# Mutational analysis of an antibody Fv against a mannose-6-phosphate receptor domain

The target is an MRH domain of the human cation-independent mannose-6-phosphate receptor.

Target sequence: KTCSLSGEQQDVSIDLTPLAQSGGSSYISDGKEYLFYLNVCGETEIQFCNKKQAAVCQVKKSDTSQVKAAGRYHNQTLRYSDGDLTLIYFGGDECSSGFQRMSVINFECNKTAGNDGKGTPVFTGEVDCTYFFTWDTEYACVK

Starting Fv, with heavy (HC) and light (LC) chains each numbered sequentially: VH: QVQLQESGPGLVKPSETLSLTCTVSGFSISIRDWHWVRQAPGKGLEWLGVIDYSRITNYNTPFTSRLTISVDTSKNQFSLKLSSVTAADTAVYYCARFSMRGKSHWGQGTLVTVSS VL: EIVLTQSPDFQSVTPKEKVTITCRASQSVLVFLHWYQQKPDQSPKLLIKHVAFLQSGIPSRFSGSGSGTDFTLTINSLEAEDAATYYCQQSFDERTTFGQGTKLEIK

Backbone model:
């Protein structure tokens, strides 16, 4: 499936495909005790995350055998409202509270983002088993 | 800092049109979604509708035939018109901004009484 | 339309006690559920966004939990200033909706 969004009245056109990573590459966000490996338009292809079907993969820094799907590629919602683009990956591995892990990615339009305009996702916080990220990128700009 | 302020008549006669304006300061009204919410005396909050950044409106079902929300970008204002009012429309009316990201800005509210 | 149903509608509470308010959604809103406090003659004030993120200046005795359709607001050790009406709100859908409200009074 394409990871794009077009308004029915053609007011908004967003295509995140240029952010897609393949060939074992992934975006990395530092979450203090954990690293988060992220992809859009596909699953994370990092070997730790193999068979997790994850779009966001949580790995404990002190023990890389502790790997959790923090949101699965098949369970996603891409929304544009209030002028903001938000991508949610849900249906991840259960945590001790019984909730399934999910990740909320808040995109920001930045036409001068580094990494060839792609920017990089930044972990901003966690509430229970929901992980929040901000991602400045030129590909979040509406054209 | 974002501030929203409702203005308009506090008294409206039955069968007439209730008309309110929300003035937004500290922030541009463009590219955002703007909401109206009301609260009848002693009752809960009732969402009326939204006008989005592209000026598409979505109204709460009971109000679809009577409600119009519009924007005036040059004055940084958005407005509510509710036609054919009755005493049941007496309420405090709030303009507001909500988002999926949990943004929450409210006006102070203005009481509109529908009475002869 | 996503309907939010709160429980209880009203509760009279002794200071220092724990208060629990629930909000049930008619369909999943994931984590896009927020809690507001409203005191008489005031506009609603956001307490918690996204289930559990406490807003700046809100005392730590307030907390939230839940996901999907079942959500809870908890006040650990109620203070007299917490007498107010509390609403849940979902922002999963552009057609946002509010719970009917829970009024807390102090004995």
């Amino acid at each position: 499936k394409t990871c794009s969004l077009s308004g029915e009245q053609q007011d908004v056109s967003i295509d995140l495909t240029p952010l897609a990573q393949s060939g074992g590459s992934s975006y990395i966000s530092d979450g203090k005790e954990y690293l988060f490996y992220l992809n859009v338009c596909g699953e994370t292809e990092i070997q730790f995350c193999n068979k997790k079907q994850a779009a966001v993969c949580q790995v404990k820094k002190s023990d890389t055998s502790q790997v959790k799907a923090a949101g699965r590629y098949h369970n996603q919602t891409l929304r544009y409202s209030d002028g903001d683009l938000t991508l949610i990956y849900f249906g991840g591995d259960e945590c001790s509270s019984g909730f399934q892990r999910m990740s909320v990615i808040n995109f920001e339009c930045n036409k001068t983002a580094g990494n060839d305009g792609k920017g990089t996702p930044v972990f901003t916080g966690e509430v229970d088993c929901t992980y929040f990220f901000t991602w400045d990128t030129e590909y979040a700009c509406v054209k | 800092q974002v501030q929203l302020q409702e203005s308009g008549p506090g008294l409206v006669k039955p069968s007439e049109t209730l008309s309110l304006t929300c003035t937004v300061s500290g922030f541009s009204i463009s590219i955002r979604d703007w909401h109206w919410v009301r609260q009848a005396p002693g009752k809960g909050l009732e969402w009326l509708g939204v006008i989005d950044y592209s000026r598409i409106t979505n109204y709460n079902t009971p109000f679809t035939s009577r409600l119009t929300i519009s924007v005036d970008t040059s004055k940084n204002q958005f407005s509510l018109k509710l036609s054919s009012v009755t005493a049941a429309d007496t309420a405090v009316y709030y303009c507001a901004r909500f988002s999926m990201r949990g943004k929450s800005h409210w006006g102070q509210g203005t009481l509109v009484t529908v009475s002869s | 339309e996503i309907v939010l149903t709160q429980s209880p509608d009203f509760q009279s509470v002794t200071p220092k006690e724990k208060v629990t308010i629930t909000c049930r959604a008619s369909q999943s809103v994931l984590v896009f559920l927020h809690w507001y406090q409203q005191k008489p003659d005031q506009s609603p004030k956001l307490l918690i966004k996204h289930v559990a993120f406490l807003q700046s200046g809100i005392p730590s005795r307030f907390s939230g939990s839940g996901s999907g359709t079942d959500f809870t607001l908890t006040i650990n050790s109620l203070e007299a200033e917490d007498a107010a009406t509390y609403y849940c709100q979902q922002s999963f859908d552009e057609r946002t909706t509010f719970g009917q409200g829970t009024k807390l009074e102090i004995k």

All structures here are predictions, and the binding outcomes are computed from them rather than measured.

## CDR-L2 and the heavy-chain contacts around target Asp82 and Asp84

In the first trial, the binder is modified through LC Ala52→Ser, and its predicted affinity holds steady. Both side chains only graze target Val127, so the hydroxyl appears to add little. The starting design remains the reference, the best design so far, on which each trial is built.

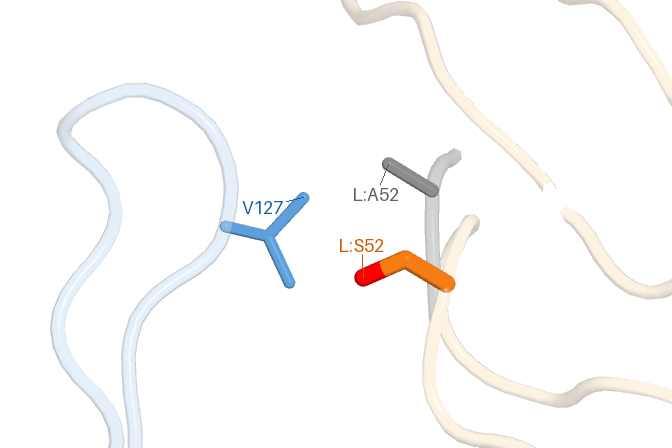
LC Ala52→Ser beside target Val127, with the old side chain in gray, the new in orange and the target in blue. In every panel, a dashed line is a polar contact in that particular model; the text counts only contacts that most of the models share.

The HC Asp33→Ser mutation seems to hurt predicted binding. Serine keeps a main-chain hydrogen bond and packing with target Asp82, and removes a close pairing of negative charges, but loses a hydrogen bond to that residue's backbone. It may simply be too small to fill this position well.

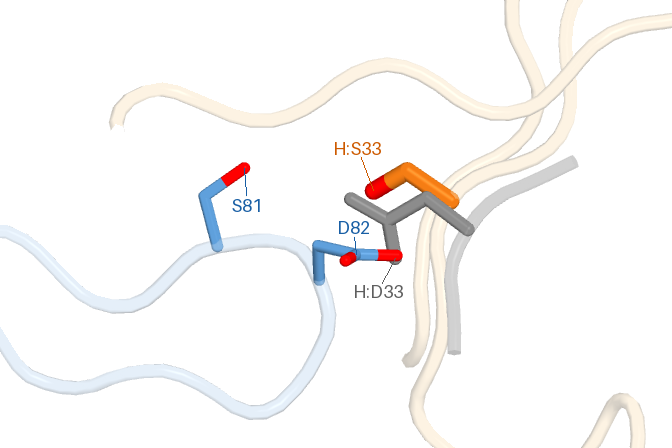
HC Asp33→Ser with target Ser81 and Asp82.

When LC Phe53→Leu is assessed, the binder is predicted to perform like the reference. Leucine still lies against target Val127 but no longer reaches Phe132, which suggests that this aromatic contact is dispensable.

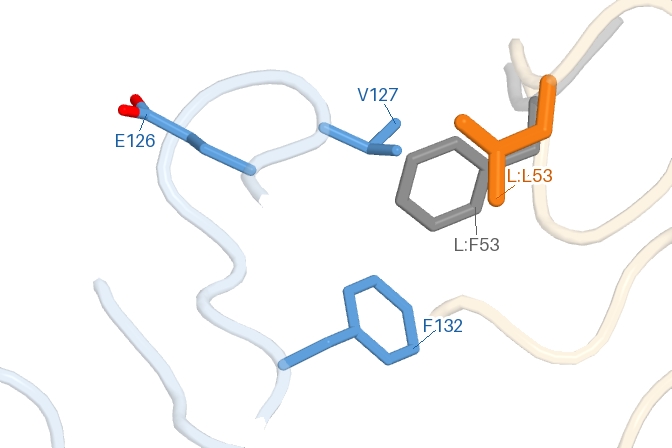
LC Phe53→Leu with target Glu126, Val127 and Phe132.

The binder with HC Arg101→Ile is predicted to underperform the reference. Arginine forms salt bridges with target Asp84 and Glu108, and hydrogen bonds with Asn106 and the backbone of Leu85 and Phe107. Isoleucine retains only the packing against Asp84 and Asn106, probably leaving this polar site unsatisfied.

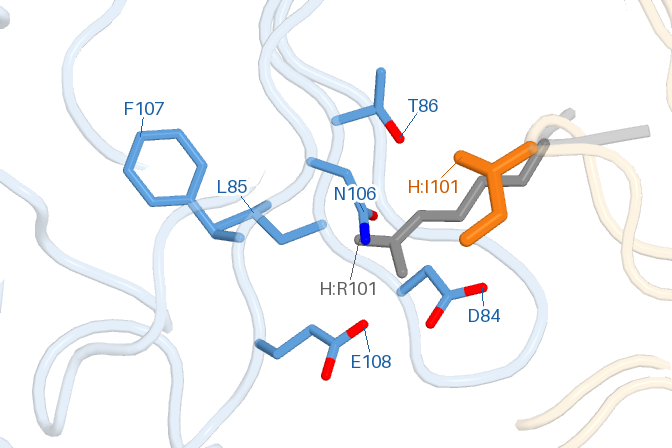
HC Arg101→Ile with target Asp84 to Thr86 and Asn106 to Glu108.

## CDR-H1 and CDR-L1

HC Arg32→Tyr is expected to leave the binder about as potent as the reference. Tyrosine gives up arginine's hydrogen bond to the backbone of target Asp82 and rests against Asp82 and Gly83. The backbone bond between HC Ile31 and target Gly83 also disappears, although a new hydrogen bond from HC Tyr53 to target Gln9 may compensate.

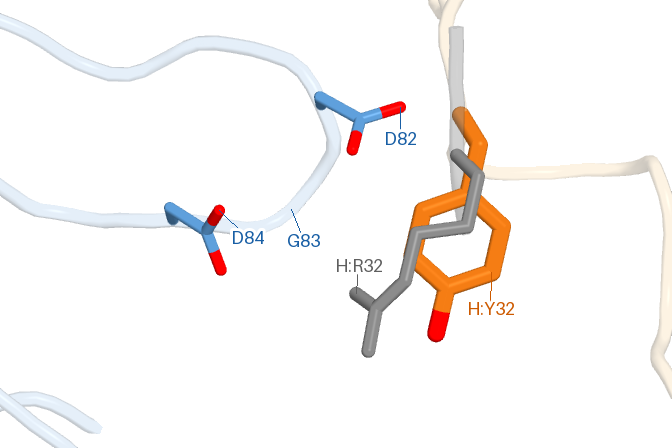
HC Arg32→Tyr with target Asp82, Gly83 and Asp84.

In the mutant combining HC Arg32→Tyr with LC Leu30→Glu, computed binding is diminished. The same CDR-H1 hydrogen bonds are lost, while glutamate meets target Met102 in place of leucine's faint contact with Ile88 and Phe90. Since the tyrosine alone is neutral, the likely cost is a charge placed beside hydrophobic target residues.

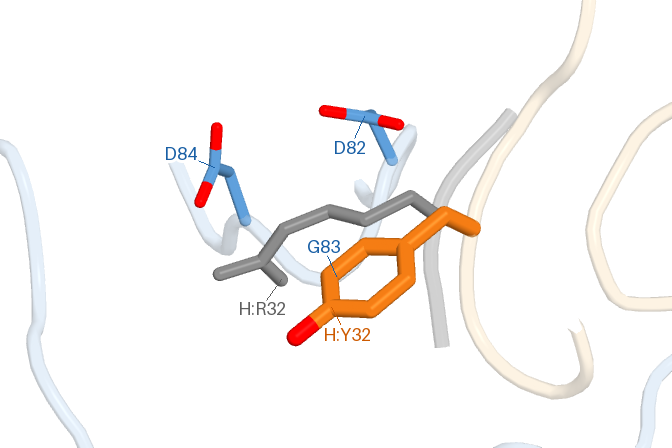
HC Arg32→Tyr in the double mutant, with target Asp82, Gly83 and Asp84.

With LC Leu30→Ile, the binder's modelled affinity stays about level. Isoleucine also shifts from the fringe of target Ile88 and Phe90 onto Met102, but without a penalty, consistent with a preference for nonpolar side chains here. The starting design is still the reference.

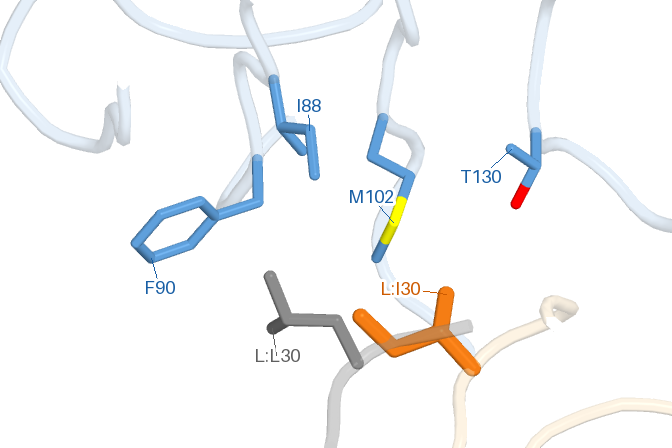
LC Leu30→Ile with target Ile88, Phe90, Met102 and Thr130.

## CDR-H3 and the surrounding loops

The HC Lys103→Arg mutation seems to help predicted binding. Lysine has no persistent partner on the target, whereas arginine forms salt bridges with Asp82 and Asp84. Its broad guanidinium group plausibly spans the acidic loop better than lysine's amine. LC Ser67 also gains a hydrogen bond to target Asp128, and this design becomes the reference.

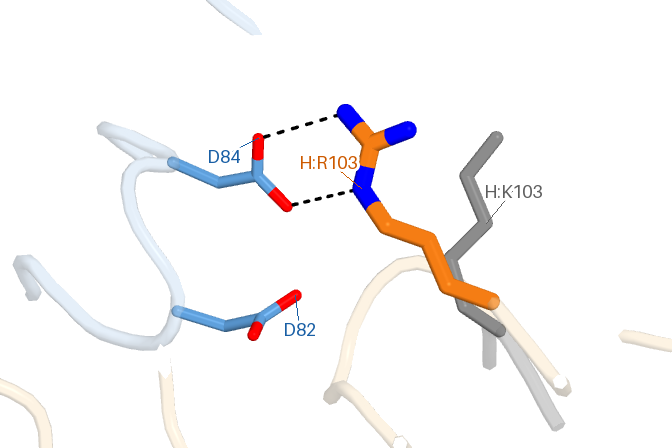
HC Lys103→Arg with target Asp82 and Asp84.

On assessment of HC Met100→Ile, the binder is predicted to fall short of the new reference. Methionine lies against target Arg79 and Ile88, but isoleucine reaches only Arg79, and HC Arg103 exchanges its salt bridge with target Asp82 for one with Glu108. A shorter side chain that branches near the backbone may fit poorly here.

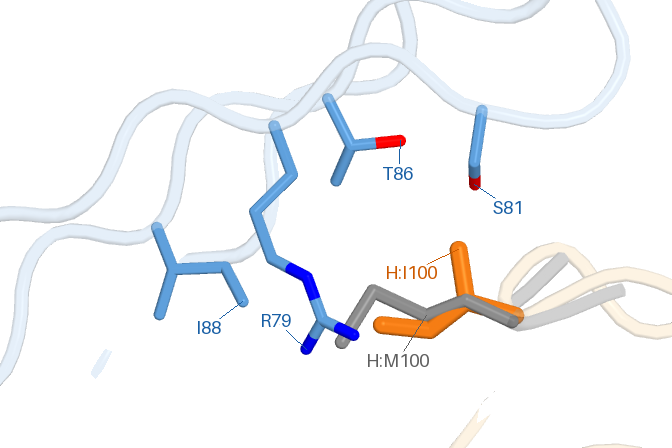
HC Met100→Ile with target Arg79, Ser81, Thr86 and Ile88.

The binder with HC Phe98→Tyr and HC Met100→Tyr matches the reference in predicted binding. HC position 98 goes from brushing target Asp82 to having no stable contact. HC Tyr100 keeps target Arg79 and touches Thr86 instead of Ile88, suggesting that a ring can replace methionine, at least in this pairing.

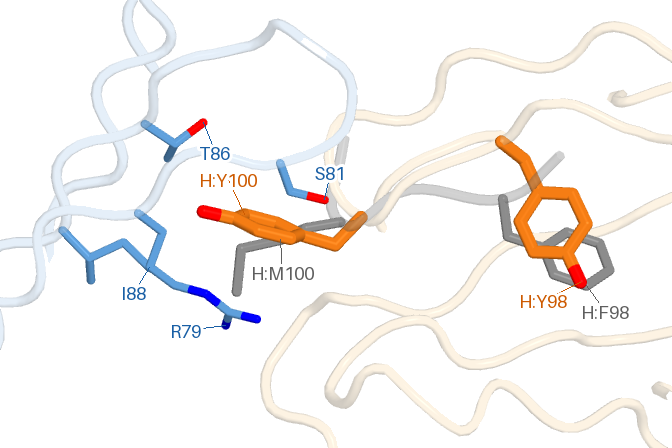
HC Phe98→Tyr and HC Met100→Tyr with target Arg79, Ser81, Thr86 and Ile88.

LC Leu30→Glu, now made alone, is expected to render the binder slightly less potent than the reference. Both residues contact target Met102 in this background, so the penalty may again reflect a carboxylate on a nonpolar surface. Elsewhere, HC Arg103 loses its salt bridge with target Asp82.

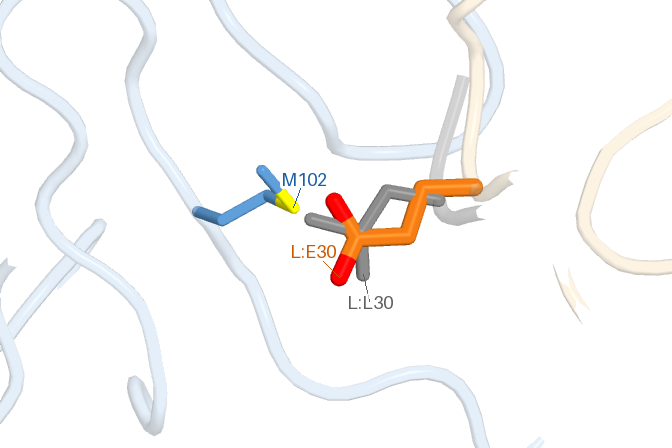
LC Leu30→Glu with target Met102.

In the mutant carrying HC Ser54→Asn and HC Arg101→Gln, computed binding is preserved. Glutamine forfeits the salt bridges but, unlike isoleucine, hydrogen-bonds to target Thr86, Asn106 and the Leu85 backbone. HC Asn54 bonds to the backbone of target Glu8 and Gln9, where serine only skimmed Gln10. Either set of bonds could offset the lost charge, and neither mutation is carried forward.

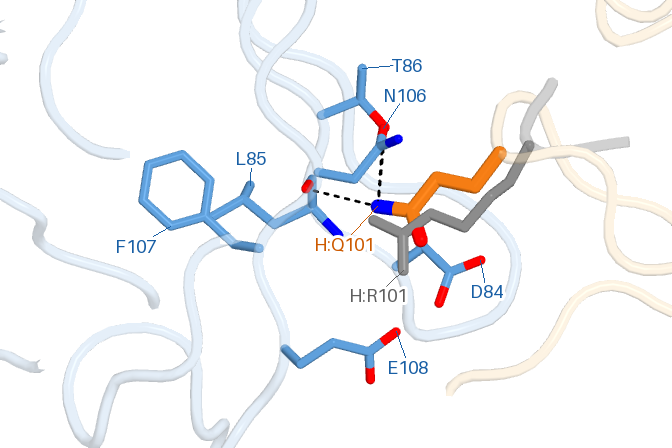
HC Arg101→Gln with target Asp84 to Thr86 and Asn106 to Glu108.

## The target's acidic loop and adjoining strands

The binder is next modified through HC Asp33→Leu and HC Tyr53→Trp, and its predicted affinity rises slightly. Leucine loses the bond to the backbone of target Asp82 but keeps its own main-chain bond and packing there. Tryptophan only grazes target Gln10 in this model, whereas tyrosine contacts Gln10, Val12, Tyr80 and Ser81. Relief of charge repulsion without loss of bulk is a plausible explanation, but the two mutations cannot be credited separately. Both enter the reference.

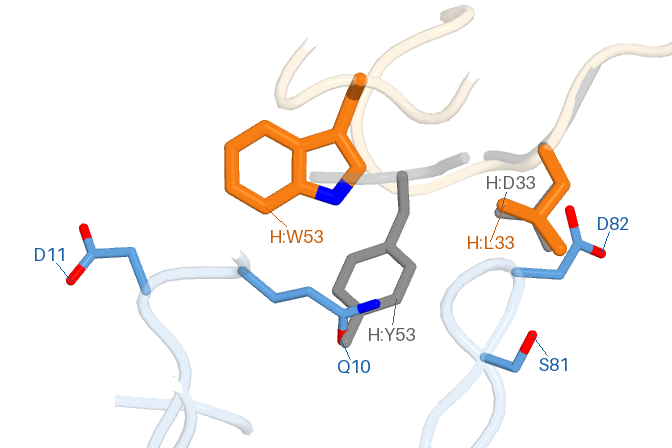
HC Asp33→Leu and HC Tyr53→Trp with target Gln10, Asp11, Ser81 and Asp82, the old binder superimposed on the new pose.

The combination of HC Arg97→His and LC Leu30→Met seems to hurt predicted binding. Histidine offers target Asp82 a hydrogen bond in place of a salt bridge and packing, while methionine extends the light-chain contact from target Met102 to Ile88 and Phe90. The lost salt bridge is a reasonable suspect, although the trial does not isolate it.

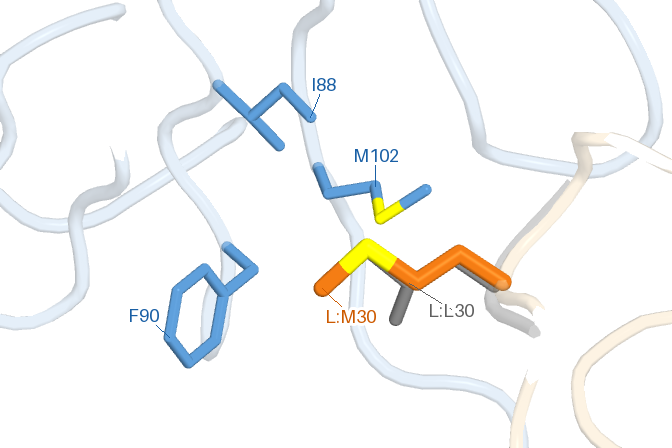
LC Leu30→Met with target Ile88, Phe90 and Met102.

When HC Leu33→Tyr is assessed with LC Leu30→Met, the binder probably underperforms the reference in predicted binding. Tyrosine keeps the contacts with target Asp82 and adds Ser81, and methionine adds target Phe90. However, HC Ile31 loses its backbone bond and packing with target Gly83. The large ring may displace CDR-H1, but methionine, common to both unfavorable pairs, could also contribute.

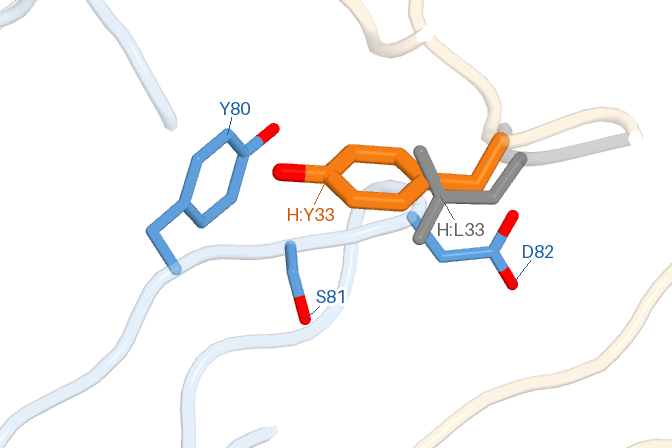
HC Leu33→Tyr with target Tyr80, Ser81 and Asp82.

The binder with HC Arg101→Leu is predicted to fall far below the reference. Like isoleucine, leucine rests against target Asp84 and Asn106 without any of arginine's salt bridges or hydrogen bonds. The losses spread: HC Met100 parts from target Arg79, HC Arg103 from Asp82, and LC Phe32 from Ile88. Polar bonds at HC position 101 thus appear to anchor the surrounding interface.

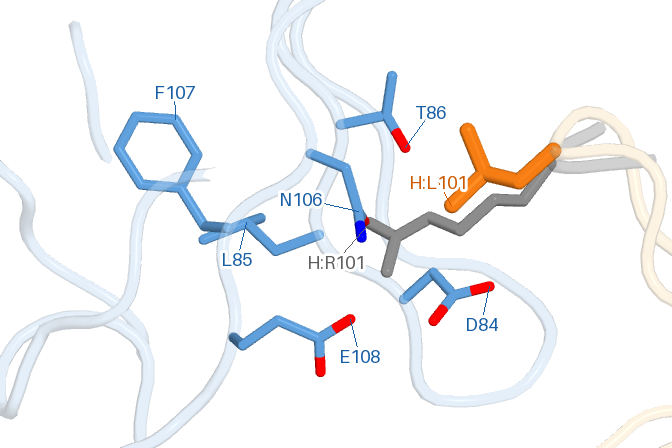
HC Arg101→Leu with target Asp84 to Thr86 and Asn106 to Glu108.

## The light chain and the target's hydrophobic face

LC Leu30→Phe is expected to render the binder more potent than the reference. Leucine contacts only target Met102, whereas phenylalanine also reaches Phe90 and Phe99, and LC Ser67 settles against target Asp128. A broad nonpolar ring likely complements this aromatic patch better than the aliphatic or charged alternatives. The mutation joins the reference.

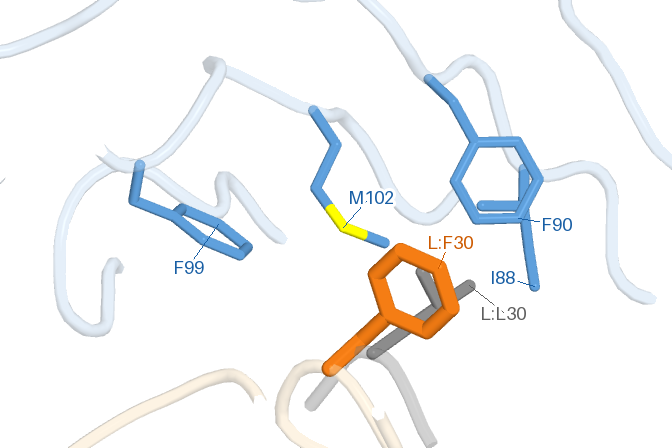
LC Leu30→Phe with target Ile88, Phe90, Phe99 and Met102.

In the LC Ala52→Ser mutant of this reference, computed binding is preserved. Alanine now sits against target Val127, and serine loosens that contact at no evident cost. Alanine is retained.

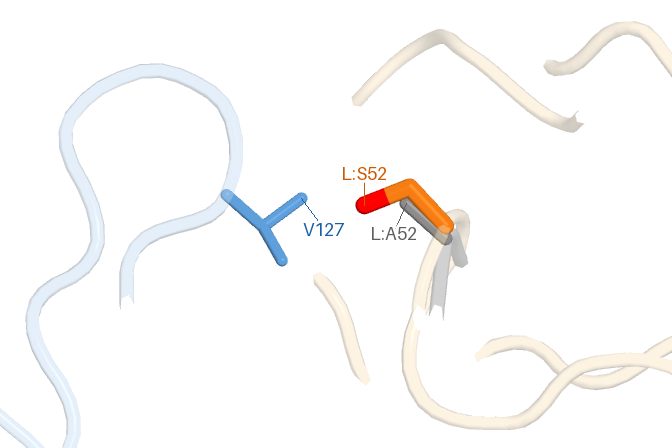
LC Ala52→Ser with target Val127.

## The interface as a whole

The best design carries HC Asp33→Leu, HC Tyr53→Trp, HC Lys103→Arg and LC Leu30→Phe. It is predicted to bind far better than the starting Fv, and its interface is modelled with confidence.

Final sequence: VH: QVQLQESGPGLVKPSETLSLTCTVSGFSISIRLWHWVRQAPGKGLEWLGVIDWSRITNYNTPFTSRLTISVDTSKNQFSLKLSSVTAADTAVYYCARFSMRGRSHWGQGTLVTVSS VL: EIVLTQSPDFQSVTPKEKVTITCRASQSVFVFLHWYQQKPDQSPKLLIKHVAFLQSGIPSRFSGSGSGTDFTLTINSLEAEDAATYYCQQSFDERTTFGQGTKLEIK

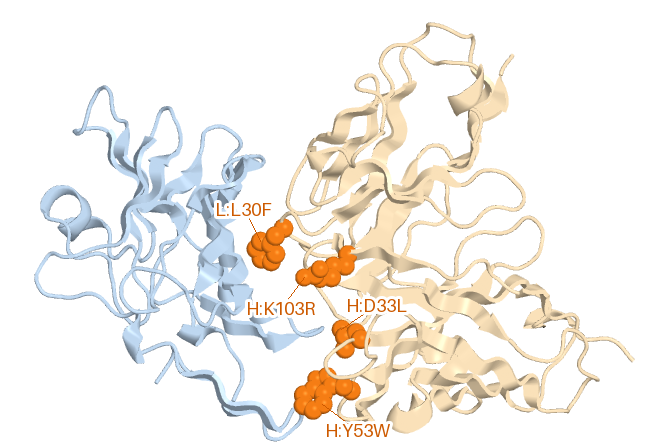
The final complex, with the target in pale blue, the binder in pale orange and the mutated side chains as orange spheres.

The predictions favor a binder that meets the target's acidic residues with CDR-H3 arginines: HC Arg97 at Asp82, HC Arg103 at Asp82 and Asp84, and HC Arg101 at Asp84 and Glu108. Hydrogen bonding seems especially important at HC position 101, where glutamine is tolerated alongside HC Asn54. Nearby, HC position 100 suits a side chain with reach, such as methionine, and the medium-sized, uncharged HC Leu33 is slightly favored when paired with HC Trp53.

On the hydrophobic face, the predictions favor phenylalanine at LC position 30, against target Phe90, Phe99 and Met102, while LC positions 52 and 53 tolerate modest substitutions. They argue against aliphatic residues at HC position 101, isoleucine at HC position 100, serine at HC position 33 and negative charge at LC position 30. HC His97 and HC Tyr33 also appear best avoided, although each is tested only together with LC Met30.